# Designing a Helical Minibinder Against a Nudix Hydrolase Domain

## The target and its site

The target is a Nudix hydrolase domain-containing protein from the bacterium *Thermosyntropha lipolytica*. Nudix enzymes typically cleave nucleoside diphosphates linked to another chemical group. The binder is a 90-residue minibinder. All structures and outcomes below were computed by a prediction model, and none has been tested in the laboratory.

Target sequence: MLQEKRVVTCFLESGGEILILRRSEQVGSYQGKWAGVSGYIDDTADKQALVEIEEETGLCGEDLRLIKRGKPLATEDEKLNVKWVVHPYLFHIKDRDKIKIDWEHKETKWIDPKEIDNYQTVPMLKETLARVYKS

Starting binder sequence: HLEEILAVIEHYVNIYDMVYERGLQEIKERFEEAGGDGEERARIVAEVKADMVRQGRKAHRVMAHALHDVPPGAAKLADIYLNAFLKKVQ

Backbone model:
Amino acid sequence: MLQEKRVVTCFLESGGEILILRRSEQVGSYQGKWAGVSGYIDDTADKQALVEIEEETGLCGEDLRLIKRGKPLATEDEKLNVKWVVHPYLFHIKDRDKIKIDWEHKETKWIDPKEIDNYQTVPMLKETLARVYKS
Amino acid sequence: HLEEILAVIEHYVNIYDMVYERGLQEIKERFEEAGGDGEERARIVAEVKADMVRQGRKAHRVMAHALHDVPPGAAKLADIYLNAFLKKVQ
């Protein structure tokens, strides 16, 4: 009954902090909630991770270094009639100042990963982070 | 239903308009900072236009996911609106 949707979720790391992005009022779900860089997988998760990072932050391949691909996890939202299959990624970036968000987000914040519980996030963001980030 | 499909399309067309208007505002603000330097002004316009295109193409892709399994006429209409936006940015 639930519609399965495959997505990437990418965390960007710099100086021991991770980027979280607050979803805008224009997105299709979880408006106002904090998330990583995310989007639907059209072809492969690896390709989509790079596409989404470029589209949502402006960073391209030379700005990024892949640290880890995490094991995919599923999360269900019965209100949306969806089963999210999330493919987690962690990338290091060198230059925070190159980030320019698009219409999908209204703000960003660099946080200590341990503080993620202090934010109202999309479902299972902490568990998704745990797939790619060891404390 | 057709009404729901048209509402989805309208939502993303409104995003195109928002992206365009925010881009114009950014150009205005950065022109004020750059003064009369023609080279800097040209660079600003090129950067903002590239950003507008990037954002519009993402909105179209997200709309396409929301419109999956819809009549071909709705998909064609969505393409028409993207192309109108891209031409306007040009």

The binder addressed two neighbouring features of the target. One was an acidic helix bearing Glu52, Glu55 and Glu56, with Asp42 nearby. The other was a loop running from Lys100 to Glu104, in which Trp103 offered a broad aromatic surface.

In the starting model, binder helix 1 placed Ile15, Met18 and Val19 against target Trp103, and helix 2 added Ala59 and Val62. Binder Lys58 and Arg61 formed salt bridges with the acidic residues, while binder Glu26 and Asp51 paired with target Lys100.

## p.Met18Phe, p.Val19Ile, p.Arg54Leu and p.His65Phe

Applied to this binder, the combination of p.Met18Phe and p.Val19Ile in helix 1 with p.Arg54Leu and p.His65Phe in helix 2 was predicted to be strongly detrimental to binding the target. Met18 and Val19 had packed against target Trp103, Arg54 had hydrogen-bonded to the backbone of Glu55, and His65 had rested on Tyr40. The model could not place the variant reliably, so its new contacts cannot be read. Leucine cannot replace arginine's hydrogen bond, which may have contributed, but four edits came together. The starting design was kept.

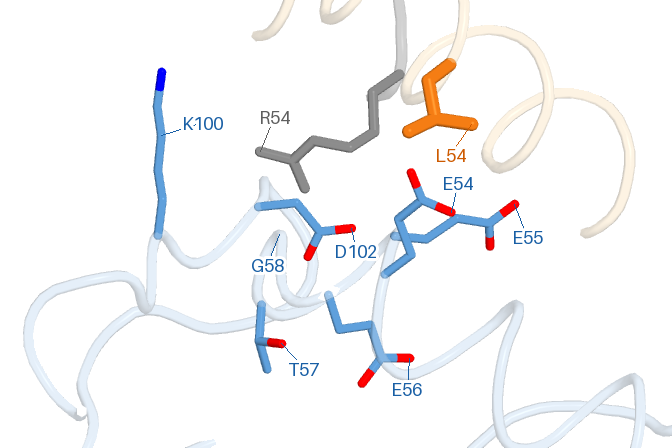
Close-up of p.Arg54Leu, with the old side chain in gray, the new one in orange and target residues, including Glu55 and Lys100, in blue. In every panel, a dashed line is a polar contact in that particular model; a bond that most other predictions lack is treated as absent in the text.

## p.Arg54Tyr and p.Arg61Ile

Here p.Arg54Tyr and p.Arg61Ile, both in helix 2, were predicted to lower binding greatly. In the starting design, Arg61 formed salt bridges with target Asp42, Glu52 and Glu55, and Arg54 packed on Glu55. No trustworthy placement emerged for the variant. Both edits removed a positive charge facing an acidic surface, a likely though unseparated cause. The starting design remained the reference.

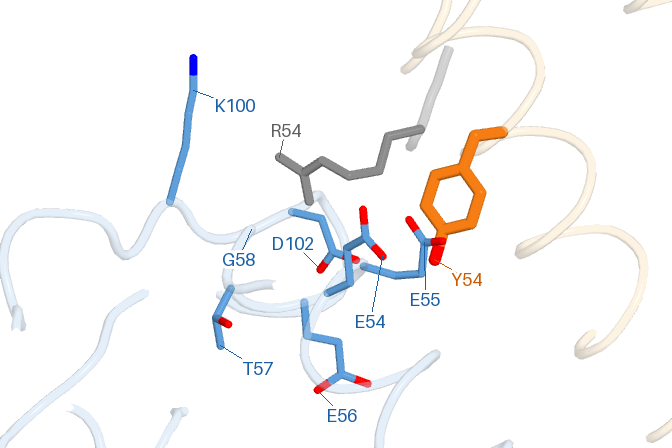
Close-up of p.Arg54Tyr, with target residues including Glu55, Gly58 and Lys100.

## p.Gln55Lys and p.His65Ile

Once the p.Gln55Lys and p.His65Ile variant was considered, binding of the binder to the target was expected to decrease greatly relative to the best design so far. Gln55, in helix 2, had packed on target Asp102 and Trp103 and hydrogen-bonded to Trp103 through both its backbone and its side chain. His65 had packed on Tyr40. The variant's pose was too uncertain to show what replaced these contacts. Lysine's longer, charged side chain may have suited the spot beside Trp103 poorly, but p.His65Ile could equally be responsible. Neither edit was retained.

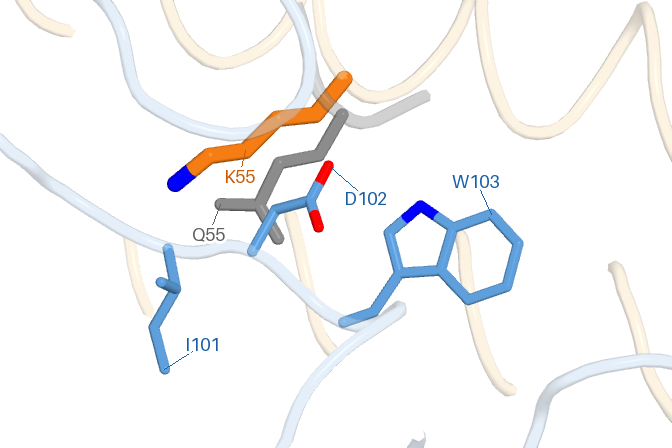
Close-up of p.Gln55Lys, with target residues Ile101, Asp102 and Trp103.

## p.Tyr12Phe and p.Asp69Gln

Applied to this binder, p.Tyr12Phe in helix 1 with p.Asp69Gln in a loop was predicted to be beneficial for binding the target. Tyr12 had made only marginal contact with target Trp103, whereas Phe12 packed against it. Residue 69 touched nothing on the target before or after. Elsewhere, Arg54 gained packing on Gly58 and a hydrogen bond to the backbone of Lys100, while His65 lost its hydrogen bond to Asp42. Losing the polar hydroxyl probably suited the aromatic neighbour, although the pair was not separated. Both edits were carried forward.

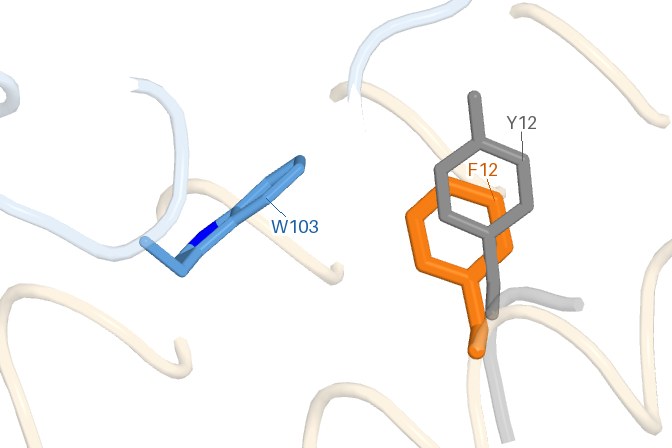
Close-up of p.Tyr12Phe, with target residue Trp103.

## p.Val19Phe and p.Gln55Asn

Here p.Val19Phe in helix 1 and p.Gln55Asn in helix 2 were predicted to lower binding greatly. Val19 had packed on target Trp103, and Gln55 had supplied hydrogen bonds to the same residue. The model settled on no dependable arrangement for the variant. Phenylalanine is much bulkier than valine and may have crowded the packing around Trp103, but this pair alone could not show which edit mattered. The best design so far was unchanged.

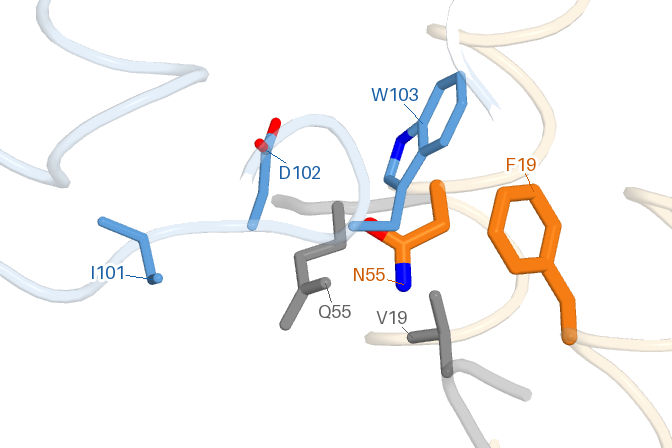
Close-up of p.Val19Phe and p.Gln55Asn, with target residues Ile101, Asp102 and Trp103.

## p.Phe12Arg, p.Gln55Met, p.Arg57Glu and p.Lys58Asn

Once the variant with p.Phe12Arg in helix 1 and p.Gln55Met, p.Arg57Glu and p.Lys58Asn in helix 2 was considered, binding was expected to decrease greatly relative to the best design so far. Phe12 had packed on target Trp103, and Lys58 had formed salt bridges with Glu52, Glu56 and Glu104. Arg57 had made only slight contact with Glu55. The variant's pose could not be trusted. Helix 2 lost positive charge and gained a negative one near target glutamates, a plausible source of trouble among four edits. All were dropped.

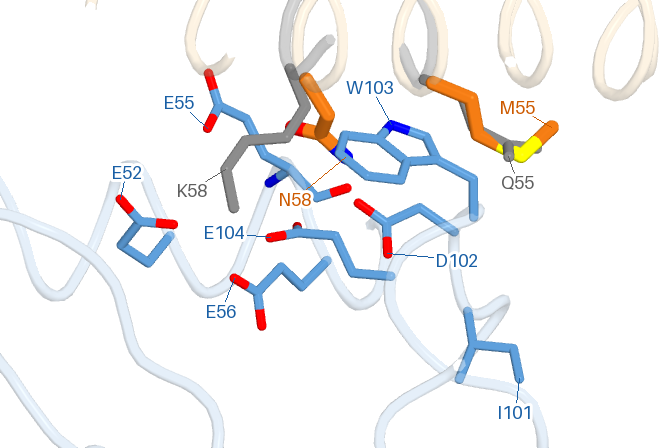
Close-up of p.Gln55Met and p.Lys58Asn, laid onto the earlier design's pose, with target residues including Glu52, Glu56 and Trp103.

## p.Gln55Asn and p.Pro71Leu

Applied to this binder, p.Gln55Asn in helix 2 with p.Pro71Leu in a loop was predicted to be neutral for binding the target. Asn55 kept both hydrogen bonds to target Trp103 and its packing on Asp102, and also packed on Trp103. Residue 71 had no lasting target contact in either form. Asparagine carries the same amide group as glutamine, which probably explains the tolerance. The result also shifted suspicion for the earlier p.Val19Phe and p.Gln55Asn variant towards Phe19. Neither edit was adopted here.

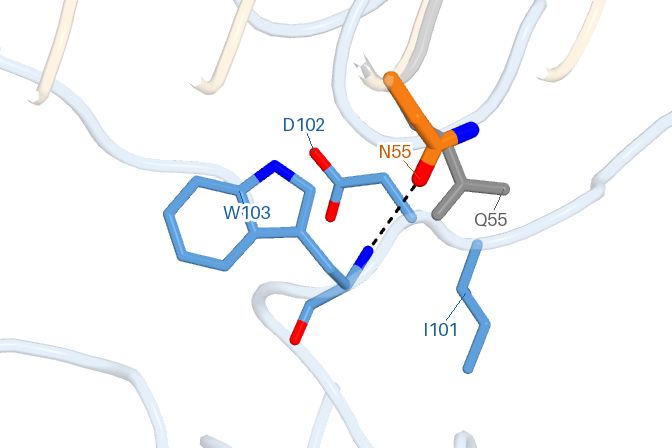
Close-up of p.Gln55Asn, with target residues Ile101, Asp102 and Trp103.

## p.Glu26Phe and p.Asp51His

Here p.Glu26Phe in helix 1 and p.Asp51His in helix 2 were predicted to lower binding greatly. Glu26 and Asp51 had both formed salt bridges with target Lys100, and Asp51 had also packed on it. The variant yielded no reliable pose. Both edits removed a negative charge that had balanced the lysine, which is the likeliest reason, though their shares are unknown. The previous best was kept.

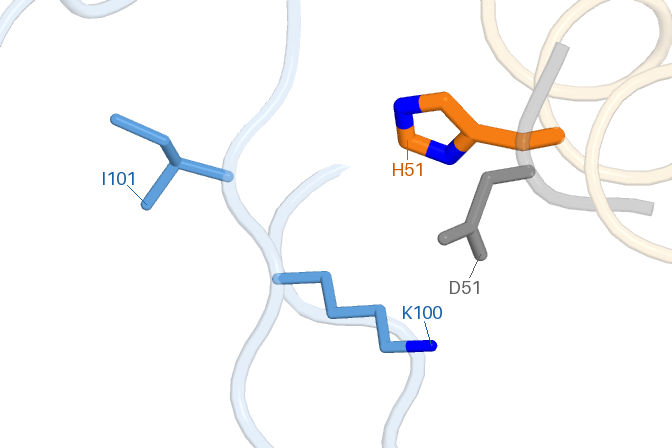
Close-up of p.Asp51His, with target residues Lys100 and Ile101.

## p.Glu26Lys and p.Arg61Lys

Once the p.Glu26Lys and p.Arg61Lys variant was considered, binding was expected to decrease relative to the best design so far. In helix 1, Lys26 lost the salt bridge to target Lys100. In helix 2, Lys61 kept its salt bridge with Glu55 and packed on that residue, but lost those with Asp42 and Glu52. Arg54 shifted its packing from Glu55 to Lys100, and Asp51 stopped packing on Lys100. Like charges at Lys26 and Lys100 would be expected to repel, although p.Arg61Lys may share the blame. Both edits were rejected.

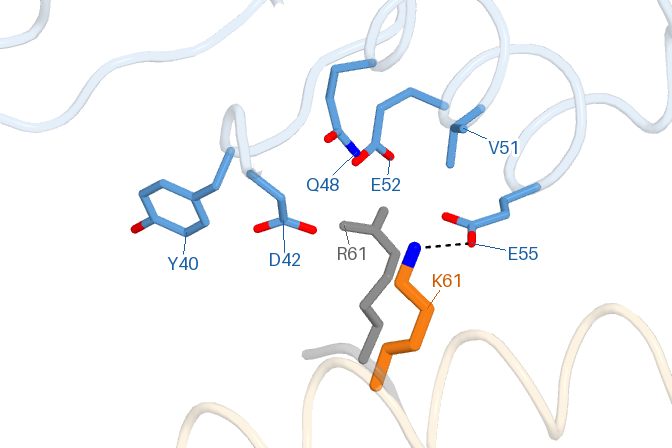
Close-up of p.Arg61Lys, with target residues including Asp42, Glu52 and Glu55.

## p.Met18Asn and p.Val62Phe

Applied to this binder, p.Met18Asn in helix 1 with p.Val62Phe in helix 2 was predicted to be strongly detrimental to binding the target. Met18 had packed on target Gln26 and Trp103, and Val62 had packed on Trp103 from the other helix. The variant could not be positioned with confidence. A polar side chain at 18 and a much larger one at 62 may both have disturbed the packing around Trp103. The two effects were not isolated, and neither edit was kept.

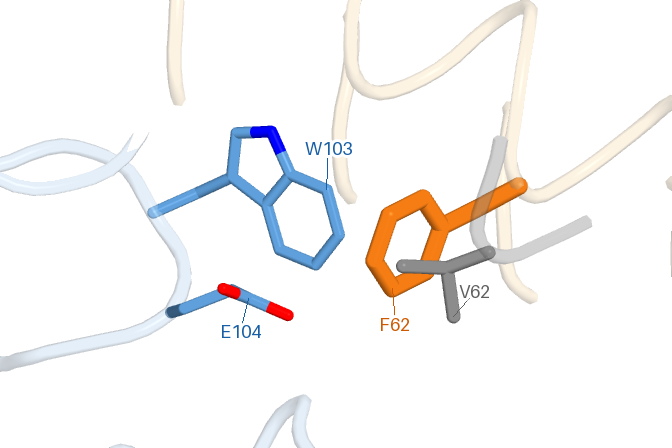
Close-up of p.Val62Phe, with target residues Trp103 and Glu104.

## p.Gly56Ala and p.Ala59Val

Here p.Gly56Ala and p.Ala59Val, both in helix 2, were predicted to keep binding steady. Residue 56 had no lasting contact with the target before or after. Val59 packed on target Trp103 just as Ala59 had. Valine is only modestly larger than alanine and equally nonpolar, which probably explains why the site accepted it. With nothing gained, the best design so far stayed as it was.

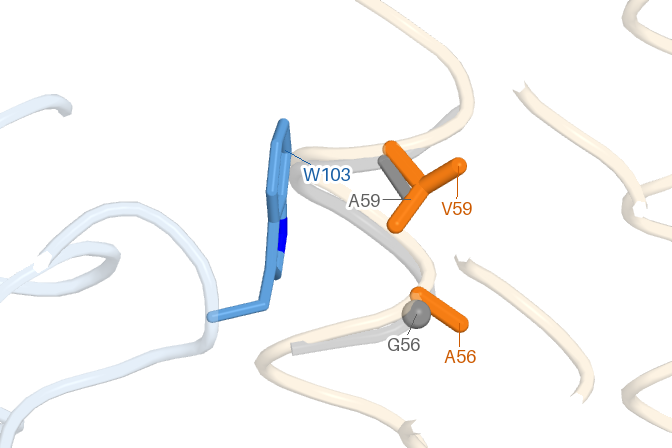
Close-up of p.Gly56Ala and p.Ala59Val, with target residue Trp103.

## p.Arg54Lys and p.Lys58Val

Once the p.Arg54Lys and p.Lys58Val variant was considered, binding was expected to decrease greatly relative to the best design so far. Both positions lie in helix 2. Arg54 had hydrogen-bonded to the backbones of target Glu55 and Lys100, and Lys58 had paired with Glu52, Glu56 and Glu104. The model gave the variant no dependable pose. Valine cannot form salt bridges, so the loss at 58 is a reasonable suspect, but the role of Lys54 remained open. Neither edit went forward.

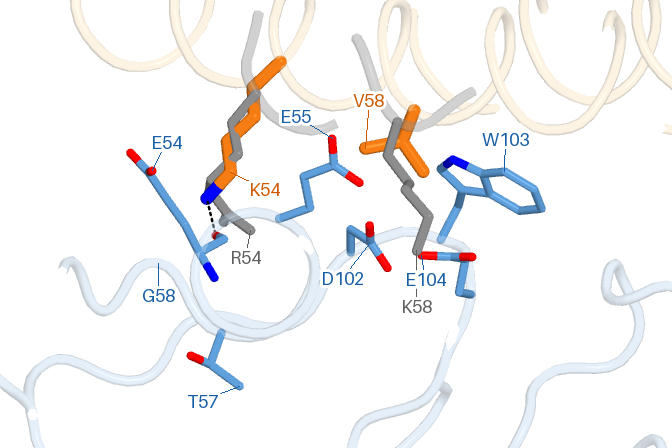
Close-up of p.Arg54Lys and p.Lys58Val, with target residues including Glu55, Gly58, Trp103 and Glu104.

## p.Ala50Lys and p.His68Lys

Applied to this binder, p.Ala50Lys and p.His68Lys, both in helix 2, were predicted to be beneficial for binding the target. Neither position had a lasting target contact before or after, so the contacts do not explain the gain. The added positive charges may have been drawn at longer range to the target's acidic surface, but this is only a possibility. Both lysines were carried forward.

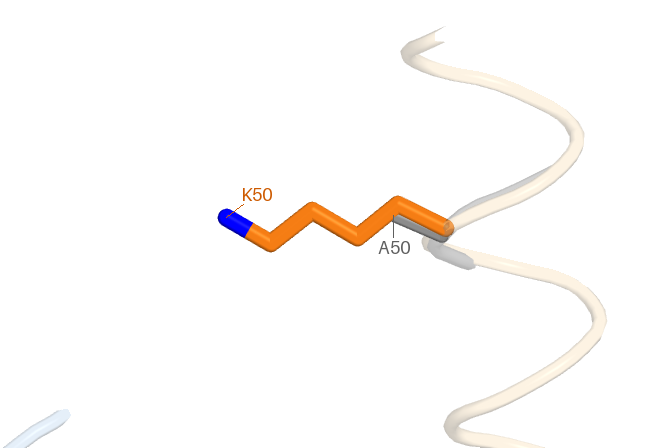
Close-up of p.Ala50Lys, where no target residue lies close enough to be drawn.

## p.Met18Ala, p.Asp51Ile, p.Arg57Glu and p.Gln69Asn

Here p.Met18Ala in helix 1, p.Asp51Ile and p.Arg57Glu in helix 2 and p.Gln69Asn in a loop were predicted to lower binding greatly. None of the four new residues held a steady target contact. Met18's packing on target Gln26 and Trp103 was lost, as was Asp51's salt bridge with Lys100. The damage spread to unedited residues: Glu26 lost its own salt bridge with Lys100, and Arg54 lost its hydrogen bonds to the backbones of Glu55 and Lys100. Removing Asp51's charge and shrinking Met18 are both plausible causes. The edits were discarded.

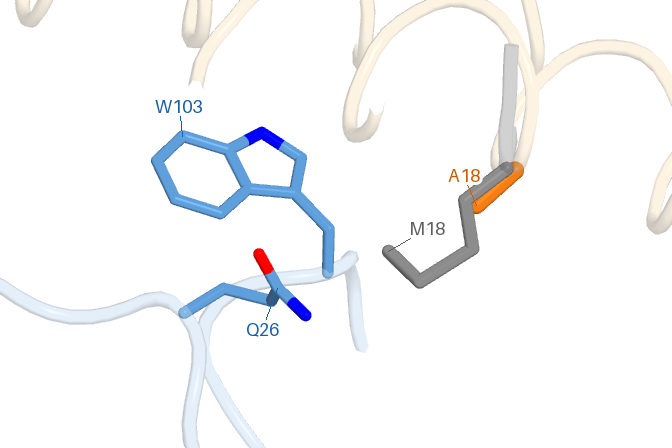
Close-up of p.Met18Ala, with target residues Gln26 and Trp103.

## p.Ile15Tyr, p.Asp51Gln, p.Lys58Leu and p.Arg61His

Once the variant with p.Ile15Tyr in helix 1 and p.Asp51Gln, p.Lys58Leu and p.Arg61His in helix 2 was considered, binding was expected to decrease greatly relative to the best design so far. Ile15 had packed on target Gln26 and Trp103. The other three had formed salt bridges: Asp51 with Lys100, Lys58 with the glutamates, and Arg61 with Asp42, Glu52 and Glu55. The variant's placement was unreliable. Weakening so much charge pairing at once probably hurt, though no single edit can be blamed. The best design so far stood.

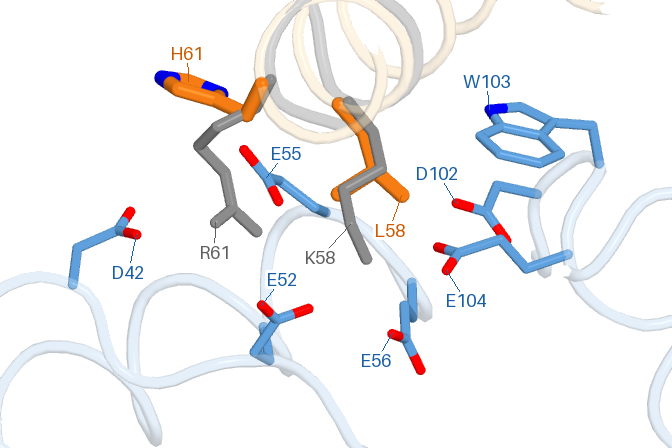
Close-up of p.Lys58Leu and p.Arg61His, laid onto the earlier design's pose, with target residues including Asp42, Glu52, Glu55 and Glu104.

## p.His1Ser and p.Gln69Asp

Applied to this binder, p.His1Ser and p.Gln69Asp, both in loops, were predicted to be neutral for binding the target. Neither residue had a steady target contact before or after, which fits the lack of effect. The second edit restored the aspartate of the starting design. Its neutrality hinted that Phe12, rather than Gln69, had mattered in the earlier gain. Neither edit was adopted at this point.

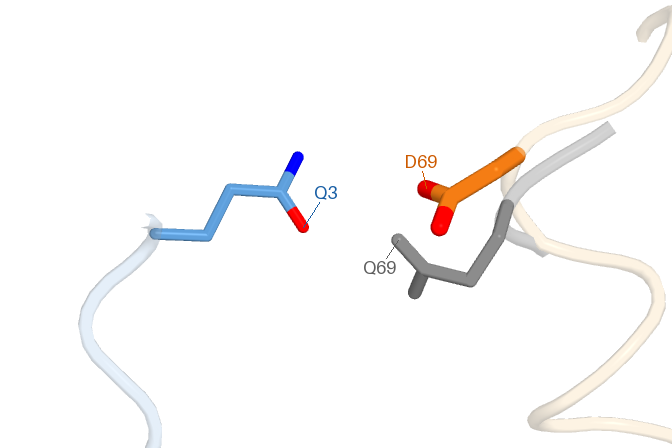
Close-up of p.Gln69Asp, with target residue Gln3.

## p.His1Ser, p.His60Lys, p.Gln69Asp and p.Pro71Leu

Here p.His1Ser, p.Gln69Asp and p.Pro71Leu in loops, with p.His60Lys in helix 2, were predicted to raise binding. None of the four positions had a lasting target contact in either form, and Lys58 even lost its packing on target Trp103, so the contacts leave the gain unexplained. The loop edits had appeared in neutral variants, which makes Lys60 and its added positive charge the likelier contributor, though not a proven one. All four edits were carried forward.

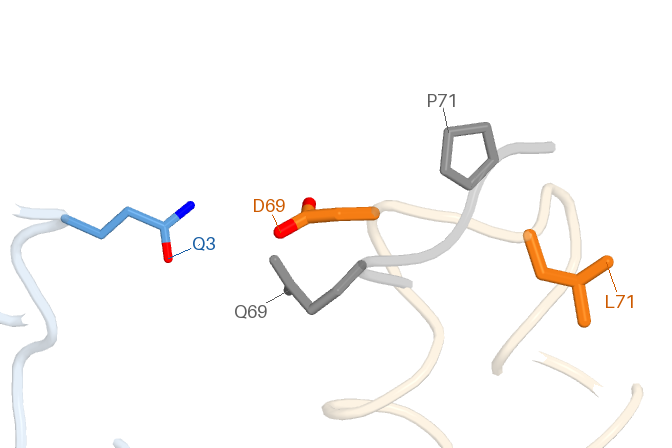
Close-up of p.Gln69Asp and p.Pro71Leu, with target residue Gln3.

## p.His11Asn and p.Glu26Lys

Once the p.His11Asn and p.Glu26Lys variant was considered, binding was expected to decrease relative to the best design so far. Both positions lie in helix 1. His11 had packed on target Gln26 and hydrogen-bonded to its backbone, but Asn11 made only fleeting contact. Lys26 again lost the salt bridge with Lys100, and Asp51 no longer packed on that lysine. Arg30, a like charge, also moved away from Lys100. Charge repulsion at 26 is a likely factor, as it was in the earlier variant with this edit. Neither edit was kept.

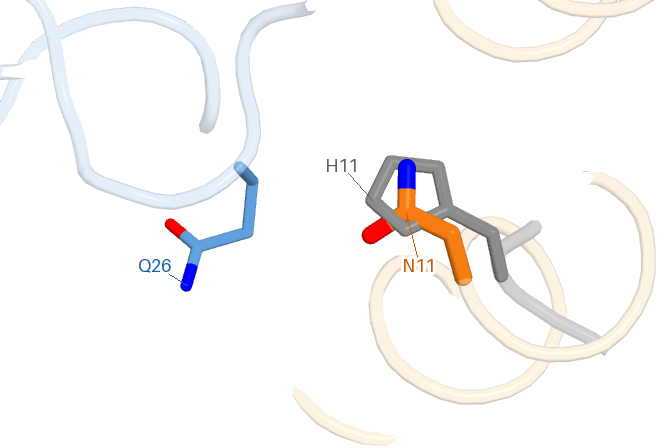
Close-up of p.His11Asn, with target residue Gln26.

## p.Glu26Leu, p.Arg54Val, p.Arg57Trp and p.Arg61Gly

Applied to this binder, p.Glu26Leu in helix 1 with p.Arg54Val, p.Arg57Trp and p.Arg61Gly in helix 2 was predicted to be strongly detrimental to binding the target. Glu26 had paired with target Lys100, Arg61 with Asp42, Glu52 and Glu55, and Arg54 had hydrogen-bonded to the backbones of Glu55 and Lys100. No credible pose was obtained. All four edits replaced charged side chains with uncharged ones, which probably cost the binder its charge pairing. The best design so far was left unchanged.

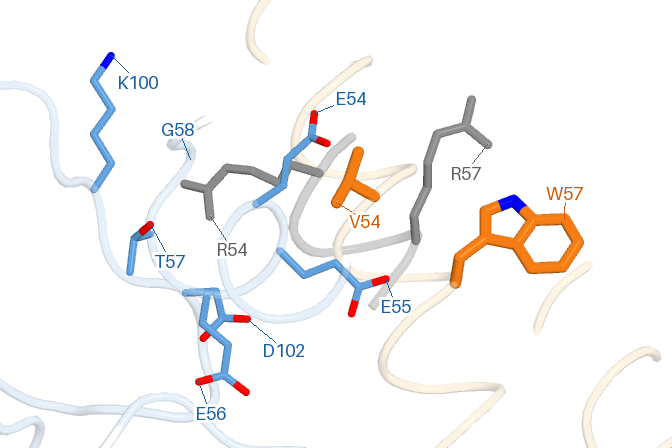
Close-up of p.Arg54Val and p.Arg57Trp, with target residues including Glu55, Gly58 and Lys100.

## The final design

The best design overall was the one that gained p.His1Ser, p.His60Lys, p.Gln69Asp and p.Pro71Leu. Relative to the start, it carried p.His1Ser, p.Tyr12Phe, p.Ala50Lys, p.His60Lys, p.His68Lys and p.Pro71Leu, with residue 69 back to aspartate. Its binding was predicted to be far better than that of the starting design, and its modelled interface was confident.

Final binder sequence: SLEEILAVIEHFVNIYDMVYERGLQEIKERFEEAGGDGEERARIVAEVKKDMVRQGRKAKRVMAHALKDVLPGAAKLADIYLNAFLKKVQ

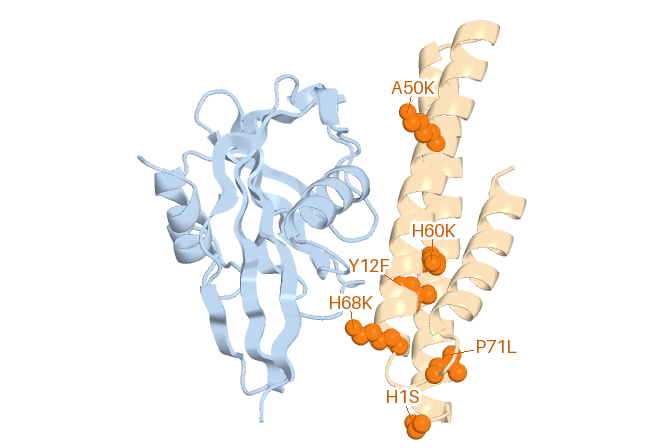
The whole final complex, with the target in pale blue, the binder in pale orange and the side chains that differ from the start as orange spheres.

## What this target wants from a binder

The predictions favor a nonpolar cluster around target Trp103, built from binder Phe12, Ile15, Met18, Val19, Ala59 and Val62. Phenylalanine at 12 appeared in a gain, and valine at 59 was tolerated. Every variant that changed 15, 18, 19 or 62 fared far worse, but always with other edits present. It therefore seems prudent to keep these side chains and to avoid polar or bulkier replacements.

Facing the acidic helix, the predictions favor positive charge: lysine at 58 and arginine at 61. Arginine at 54 also looks valuable for its hydrogen bonds, and even lysine there coincided with a large loss, although Lys58 was removed in the same variant. Around target Lys100 the preference reverses, towards Glu26 and Asp51. Lysine at 26 accompanied both of the moderate losses.

At the edges, His11 appears useful against Gln26, and position 55 seems to need an amide, as glutamine or asparagine. His65 is best left alone, since its replacements were tested only in failing combinations. Extra lysines at 50, 60 and 68, outside direct contact, accompanied predicted gains, but the contacts do not show why.